# Minibinder substitutions against Spizellomyces Cu-Zn superoxide dismutase

The target is superoxide dismutase [Cu-Zn] from Spizellomyces.

Target sequence: MLKALLFSLLLTLASSTPCRRTNTPTPQKATSYLQPDPSASTKINGTVDITQTKTGLHLKLYIQGLSPGEHGFHVHAFGSIFPNCTAAGDHFNPDNTTHGAPTDSVRHAGDLGNIVANEFGVVDTEIVDSVIALDGRYNIIGRSFVVHANRDDLGRGNAPTSKTNGNSGARVACGVIGIAKS

Starting binder: QPDPNLNEYFTSPIIAELLRQLSRAERQLAASGGRNAEALRARIAELKKQIRAEYAKKRAARIREAQQ

This is the structural model for those sequences.
Amino acid sequence: MLKALLFSLLLTLASSTPCRRTNTPTPQKATSYLQPDPSASTKINGTVDITQTKTGLHLKLYIQGLSPGEHGFHVHAFGSIFPNCTAAGDHFNPDNTTHGAPTDSVRHAGDLGNIVANEFGVVDTEIVDSVIALDGRYNIIGRSFVVHANRDDLGRGNAPTSKTNGNSGARVACGVIGIAKS
Amino acid sequence: QPDPNLNEYFTSPIIAELLRQLSRAERQLAASGGRNAEALRARIAELKKQIRAEYAKKRAARIREAQQ
Repeated sequence: MLKALLFSLLLTLASSTPCRRTNTPTPQKATSYLQPDPSASTKINGTVDITQTKTGLHLKLYIQGLSPGEHGFHVHAFGSIFPNCTAAGDHFNPDNTTHGAPTDSVRHAGDLGNIVANEFGVVDTEIVDSVIALDGRYNIIGRSFVVHANRDDLGRGNAPTSKTNGNSGARVACGVIGIAKS
Repeated sequence: QPDPNLNEYFTSPIIAELLRQLSRAERQLAASGGRNAEALRARIAELKKQIRAEYAKKRAARIREAQQ
């Protein structure tokens, strides 16, 4: 009698108290002002404006001064860009994976693939990514965007660096990612 | 001149249309047997001039917005 009531009470208590996460306001917008690396041959500049959406982060890019063609575009681990873009460290990689395409299951969290500069040296486009976030494990706030000189081979090339940075070459522009006014 | 929203970034409708016209003219030149090539090259050059001018306007507007 008494033992059956204790077992029932213990099971009821265990099932009635789920862990609830505390709600800290998640930023709805972020931004980055891209500045040229000191080694860049042109005055590359631009912005990346980020909005949290239901399907992921919406990134709106406007960048100018790039050579026409594909450029690797990534989130790097650190929001440090002094004295140059190498201070940003490696690709943002909280899961300790290898480099991939944005559509690959195996990718760095920061692996956003290629952006395309038109014949005028302009990137004016939008990206939606389902991995990076403005809170939690994949939070990119306080990190950096980096634009590379060359095409990202998406981890599919035969270069020594294909599985680390997509053989994307030098860093030609970067900017710290900060919270933006809503 | 419209004042862009500080929280909105989008491809200018003017630039988007000019880029479509440029792409069409370039395809027409590539398919040409040479008969209209001079006129098509002149149109392409004018379209490129207009696109550069629109990008220069967009850059100037973004700089003024950032300085406020």

All structures are computer models, and every effect on binding is predicted from them rather than measured.

## F10D+E26H+R59K

Introduced into the starting design, F10D+E26H+R59K produces a large loss in predicted binding. In the binder's first helix, Phe10 originally rests against target Lys60, and Glu26 sits near the similarly charged target Glu119. In its second helix, Arg59 hydrogen-bonds to target Asn45 and touches target Gln64. The shorter lysine may not reach those partners, but the candidate cannot be placed reliably and no single substitution can be blamed. The starting sequence remains the working design.

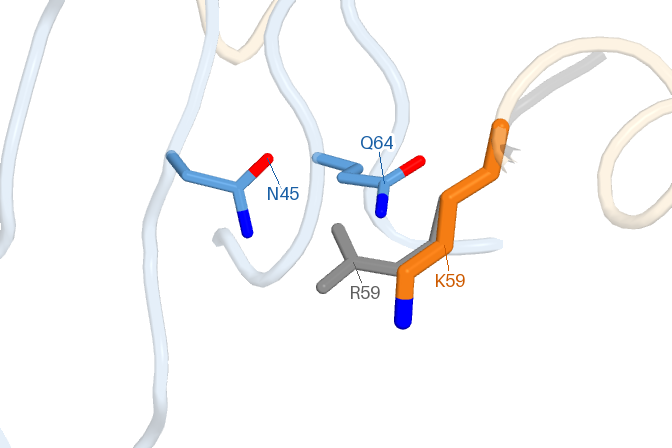
R59K overlaid on the earlier pose, with the old side chain gray, the new one orange, and target Asn45 and Gln64 blue. Only one of the repeated predictions is pictured each time, with dashes for its possible hydrogen bonds; the text goes by what most predictions agree on, which may be fewer bonds.

## Y9H+K48L

Y9H+K48L: a much worse predicted binder. In the working design, binder Tyr9 only grazes target Glu126, whereas binder Lys48, in the second helix, forms a salt bridge with target Glu119 and lies against target Phe120. Leucine cannot supply that charge, which may be why no dependable binding mode emerges, though Y9H could contribute. Neither is kept.

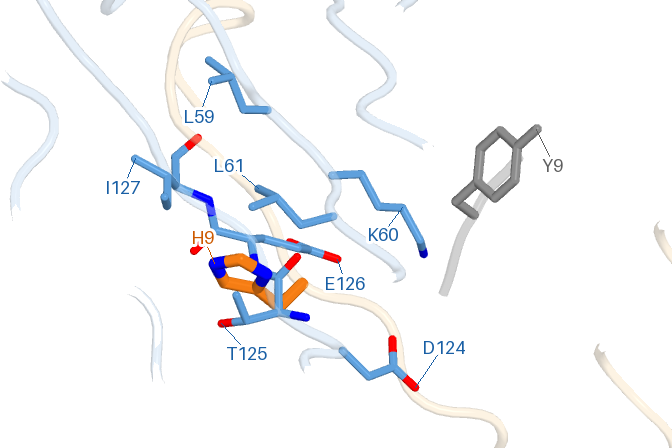
Y9H overlaid on the earlier pose, near target Lys60, Asp124, Thr125 and Glu126.

## Y9K+I51L+Y55E

With Y9K+I51L+Y55E, modelled binding deteriorates sharply relative to the working design. Binder Tyr55, in the second helix, nestles among target Tyr62, Phe120 and Val122 and hydrogen-bonds to target Asn118. Binder Ile51 also meets Phe120. Putting a charged glutamate on this largely hydrophobic patch is a plausible cause, although the changes at binder positions 9 and 51 are not separated from it. The candidate has no trustworthy placement and is dropped.

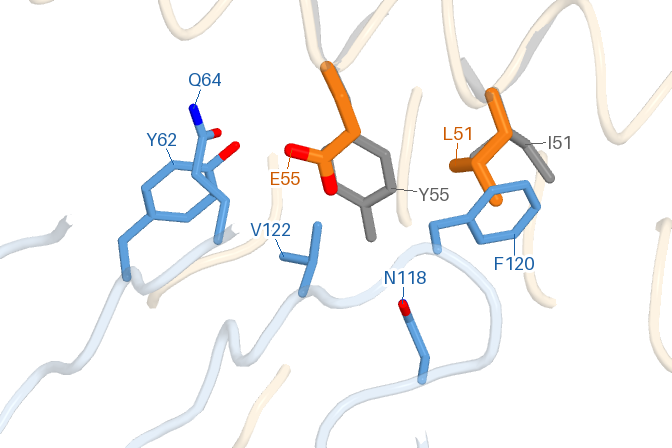
Y55E and I51L overlaid on the earlier pose, with target Tyr62, Asn118, Phe120 and Val122.

## F10E+A66R

In the working design, F10E+A66R produces a gain in predicted binding. Binder Ala66, near the end of the second helix, has no stable partner, but arginine reaches target Thr47 and forms a salt bridge with target Asp49. Binder Glu10 gives up the phenylalanine's contact with target Lys60. Elsewhere, binder Tyr9 and Leu19 pick up target Thr125 and Phe120 respectively, and binder Arg59 loses its hydrogen bond to target Asn45. The new charge pair is a likely contributor, but the gain belongs to the substitutions jointly. Both are carried forward.

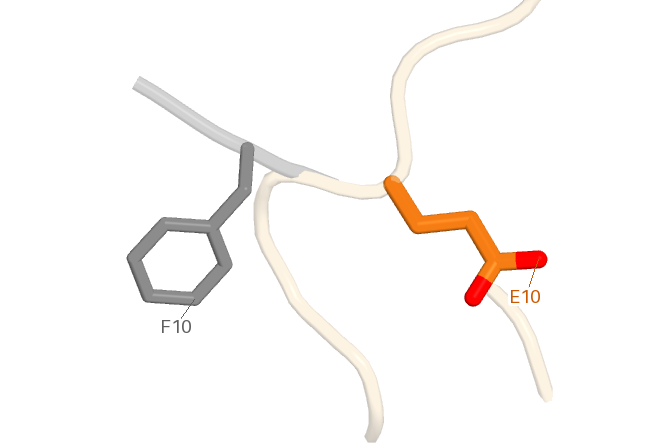
F10E with the old binder overlaid on the new pose and no target residue near enough to draw.

## K48Q

K48Q alone makes a much worse predicted binder. Glutamine is polar but neutral, so it cannot reproduce the salt bridge from binder Lys48 to target Glu119, and the model no longer settles on a pose. The positive charge may matter especially while binder Glu26 also lies near Glu119, and packing against target Phe120 may suffer too. The working design keeps Lys48.

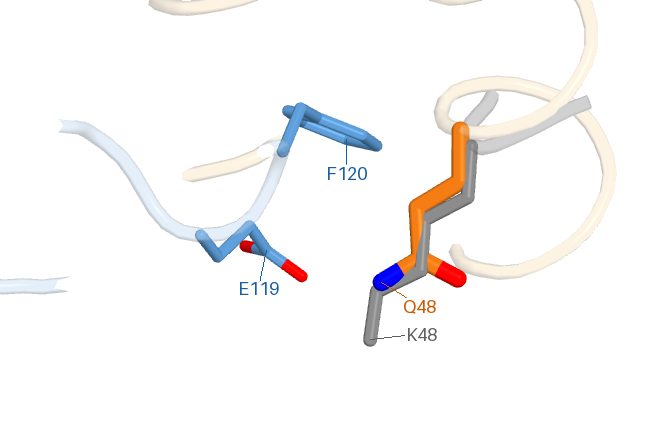
K48Q overlaid on the earlier pose, beside target Glu119 and Phe120.

## Y9L+L19M+E26M

For Y9L+L19M+E26M, computed binding deteriorates severely. These first-helix substitutions replace binder Tyr9 against target Thr125 and Glu126, binder Leu19 against target Phe120, and binder Glu26 near target Glu119. Removing a like charge should be favorable, so disturbed packing may be responsible, but without a reliable complex the contacts cannot settle it. The candidate is set aside.

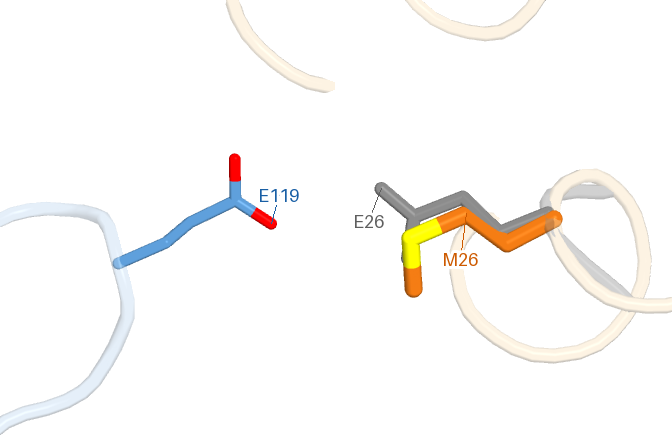
E26M overlaid on the earlier pose, beside target Glu119.

## T11H+K48E+I51W

Introducing T11H+K48E+I51W produces a large loss in expected binding. Binder Thr11, in the first helix, hydrogen-bonds to target Asp124 before the change. K48E turns an attraction to target Glu119 into a likely repulsion, and I51W puts a bulky ring where isoleucine fits against target Phe120. Any of these could account for the uncertain placement, and none is retained.

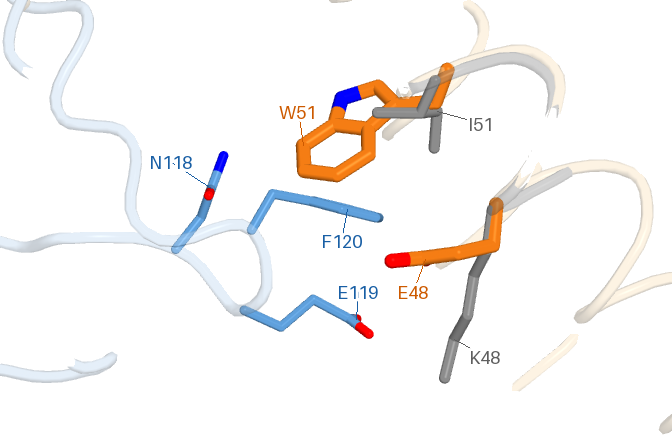
I51W and K48E overlaid on the earlier pose, with target Asn118, Glu119 and Phe120.

## E26R

E26R: a better predicted binder. Binder Glu26 holds a negative charge close to target Glu119, and Arg26 forms a salt bridge with that same loop residue. This substitution stands alone, so the gain is its own, most likely because attraction replaces repulsion. Arg26 joins the working design.

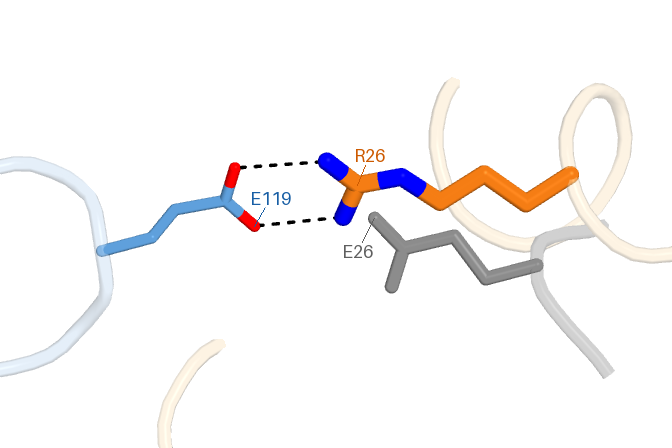
E26R beside target Glu119.

## P13A+L19I

With P13A+L19I, modelled binding improves. Binder position 13 has no lasting target contact as either residue. Binder Ile19 merely brushes target Asn118, where leucine leans on target Phe120, and binder Tyr9 loses its packing with target Thr125 and Glu126. The contacts therefore do not explain the gain, though alanine might suit the first helix better than proline. Both substitutions are kept.

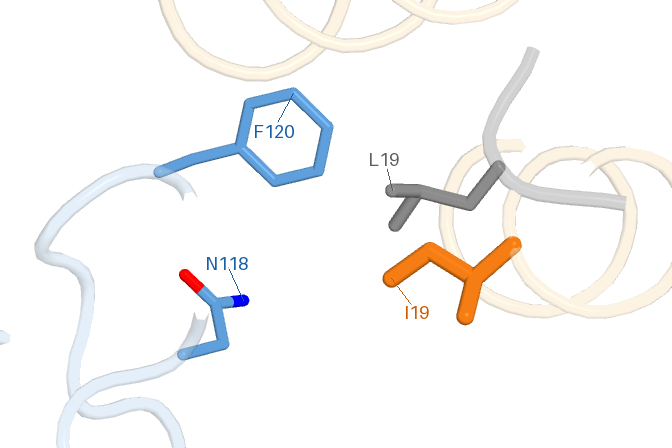
L19I with target Asn118 and Phe120.

## R59L+R66Y

Added to the working design, R59L+R66Y produces a loss in predicted binding. Binder Leu59 settles against target Tyr62 and Gln64, where arginine only skims target Asn45 and Gln64, and binder Tyr55 gains a backbone hydrogen bond with Tyr62. However, binder Tyr66 trades arginine's contact with target Thr47 and salt bridge to target Asp49 for a faint touch on target Thr31. That trade probably outweighs the added packing. The working design is unchanged.

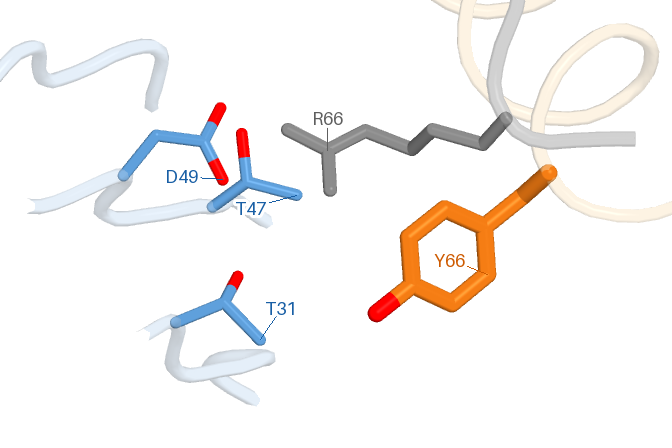
R66Y with target Thr31, Thr47 and Asp49.

## R26H+R62E

R26H+R62E gives a far worse predicted binder. Histidine is short and mostly neutral, a poor substitute for binder Arg26 opposite target Glu119. Binder Arg62, in the second helix, hydrogen-bonds to target Thr47 and lies along target Tyr62, and glutamate there would bring negative charge toward target Asp49. Both changes plausibly hurt. The candidate yields no convincing complex and is discarded.

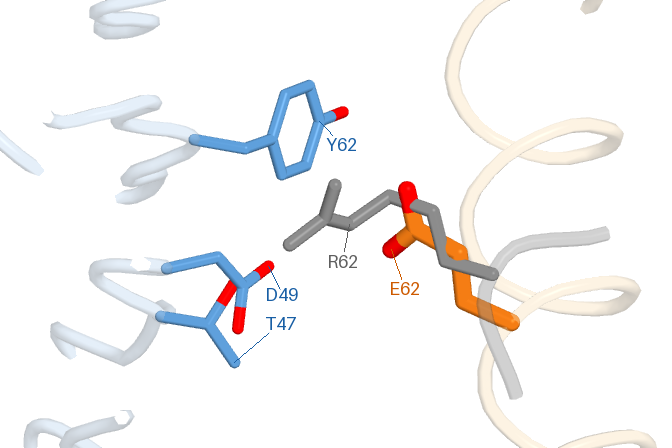
R62E overlaid on the earlier pose, with target Thr47, Asp49 and Tyr62.

## E8Q+K58N+R62I

For E8Q+K58N+R62I, computed binding deteriorates. In the binder's second helix, Asn58 stays against target Tyr62 and adds a hydrogen bond to it, but lacks lysine's salt bridge to target Asp124. Binder Ile62 also keeps Tyr62 while losing the hydrogen bond to target Thr47. Binder position 8 loses a marginal contact with target Lys60, and the pose moves. Retained packing apparently does not make up for the lost polar contacts, and the candidate is not adopted.

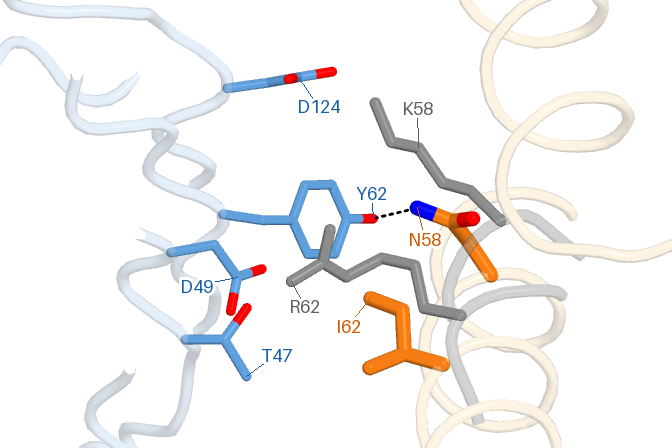
R62I and K58N with target Thr47, Asp49, Tyr62 and Asp124.

## E8S+Y55L

Introducing E8S+Y55L produces a large loss in modelled binding. Binder Glu8 hardly reaches target Lys60, so suspicion falls on binder Tyr55. Leucine is hydrophobic, but it has no broad ring to span target Tyr62, Phe120 and Val122, and no hydroxyl to offer target Asn118. Hydrophobicity alone may be insufficient here. No reliable pose results, and neither substitution is kept.

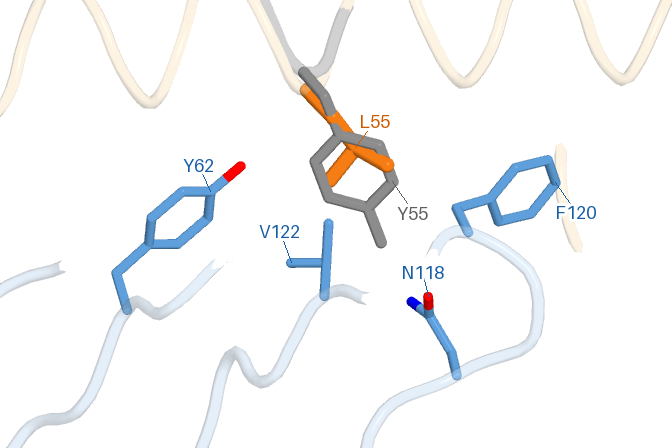
Y55L with target Tyr62, Asn118, Phe120 and Val122.

## R26I+K58E+R66L

R26I+K58E+R66L: a much worse predicted binder. Binder Arg26, Lys58 and Arg66 pair with target Glu119, Asp124 and Asp49 respectively. The candidate removes or reverses each of these positive charges and cannot be positioned with confidence. This suggests that charge complementarity matters, without showing which pairing matters most. The working design stands.

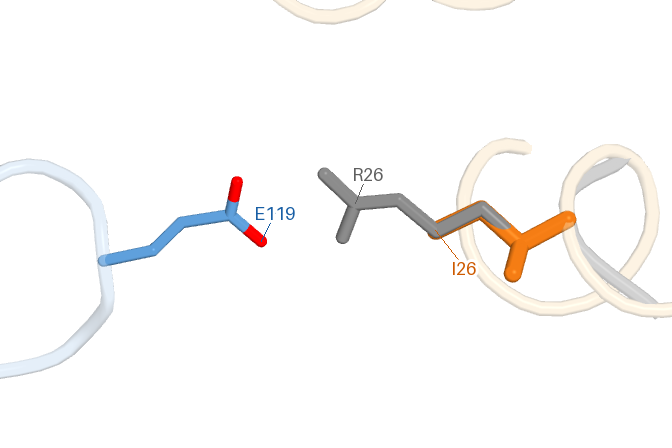
R26I overlaid on the earlier pose, beside target Glu119.

## L22N+Y55R

With L22N+Y55R, expected binding deteriorates greatly. Binder Leu22 and Tyr55 meet target Phe120 from the first and second helices. Polar asparagine and charged arginine probably make poor surroundings for that ring, though the model offers no dependable arrangement to confirm it. Both substitutions are dropped.

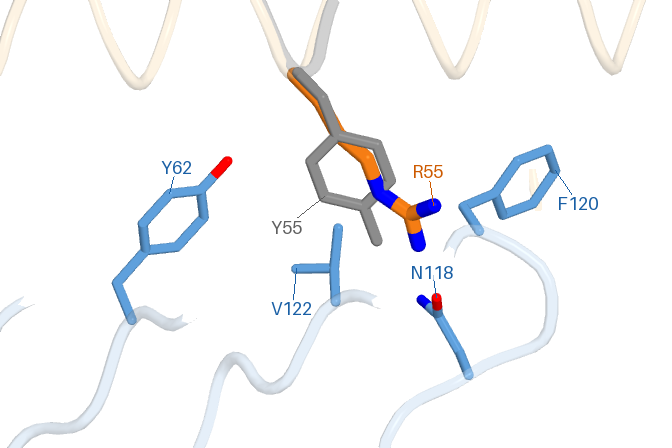
Y55R overlaid on the earlier pose, with target Tyr62, Asn118, Phe120 and Val122.

## K48W+I51F

In the working design, K48W+I51F produces a large loss in predicted binding. Binder Lys48 and Ile51 both contact target Phe120, and by now Lys48 no longer bridges to target Glu119. Crowding of Phe120 by the larger aromatic side chains is thus a reasonable inference, but the candidate's placement is uncertain. It is not carried forward.

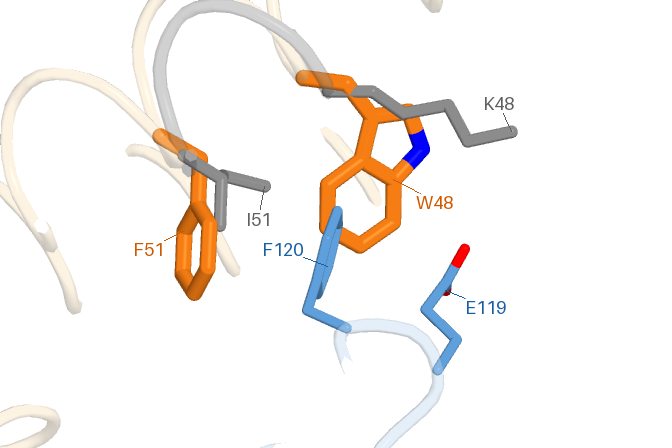
K48W and I51F overlaid on the earlier pose, with target Glu119 and Phe120.

## S32A+K48M+R59V

S32A+K48M+R59V: a better predicted binder. Binder Met48 lies against target Glu119 and Phe120, and binder Val59 fits against target Asn45, Tyr62 and Gln64, replacing arginine's glancing contacts. Binder position 32, in the first helix, has no steady partner before or after.

The pose also shifts. Binder Ile19 reaches target Phe120, binder Arg52 hydrogen-bonds to the backbone of target Glu119, and binder Lys58 exchanges its salt bridge to target Asp124 for a hydrogen bond to target Tyr62. Binder Tyr55 loses its hydrogen bond to target Asn118.

Methionine may be tolerated where glutamine is not because it keeps a slender nonpolar chain and binder Arg26 now supplies the charge opposite Glu119. No substitution can be credited alone, and all enter the working design.

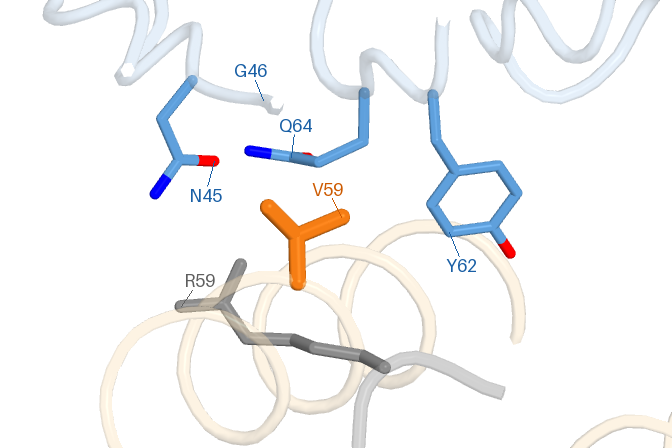
R59V with target Asn45, Gly46, Tyr62 and Gln64.

## F10E+P13A+L19I+E26R+S32A+K48M+R59V+A66R

The best design overall combines these substitutions. It is predicted to bind far better than the starting design, and its interface is modelled with confidence.

Final binder: QPDPNLNEYETSAIIAELIRQLSRARRQLAAAGGRNAEALRARIAELMKQIRAEYAKKVAARIRERQQ

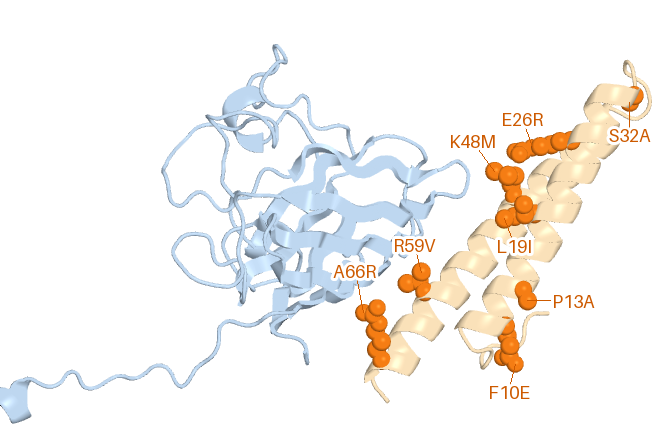
The whole final complex, with the target pale blue, the binder pale orange and side chains that differ from the start as orange spheres.

## What the predictions favor

The predictions favor close, largely nonpolar packing around the target's loop residue Phe120, provided by binder Ile19, Leu22, Met48, Ile51 and Tyr55 together with the side chain of Arg52. Tyr55 also covers target Val122. Every candidate that replaces it has much weaker predicted binding, though each carries other substitutions.

They also favor long, positive side chains facing the target's acids: binder Arg26 opposite target Glu119, the only gain traced to a single substitution, and binder Arg62 and Arg66 at target Thr47 and Asp49. On the target's strands, binder Lys58 packs and hydrogen-bonds with target Tyr62, compact nonpolar Val59 sits against target Asn45, Tyr62 and Gln64, and binder Ile63 and Arg66 cover target Tyr33.

The models argue against acidic residues at binder positions 26, 48, 58 and 62, bulky aromatics at 48 and 51, a polar residue at 22, and giving up Tyr55, Arg62 or Arg66, though most of this evidence comes from combined substitutions. The positive charge at binder position 48 appears dispensable only in the design that has methionine there and Arg26 already paired with target Glu119.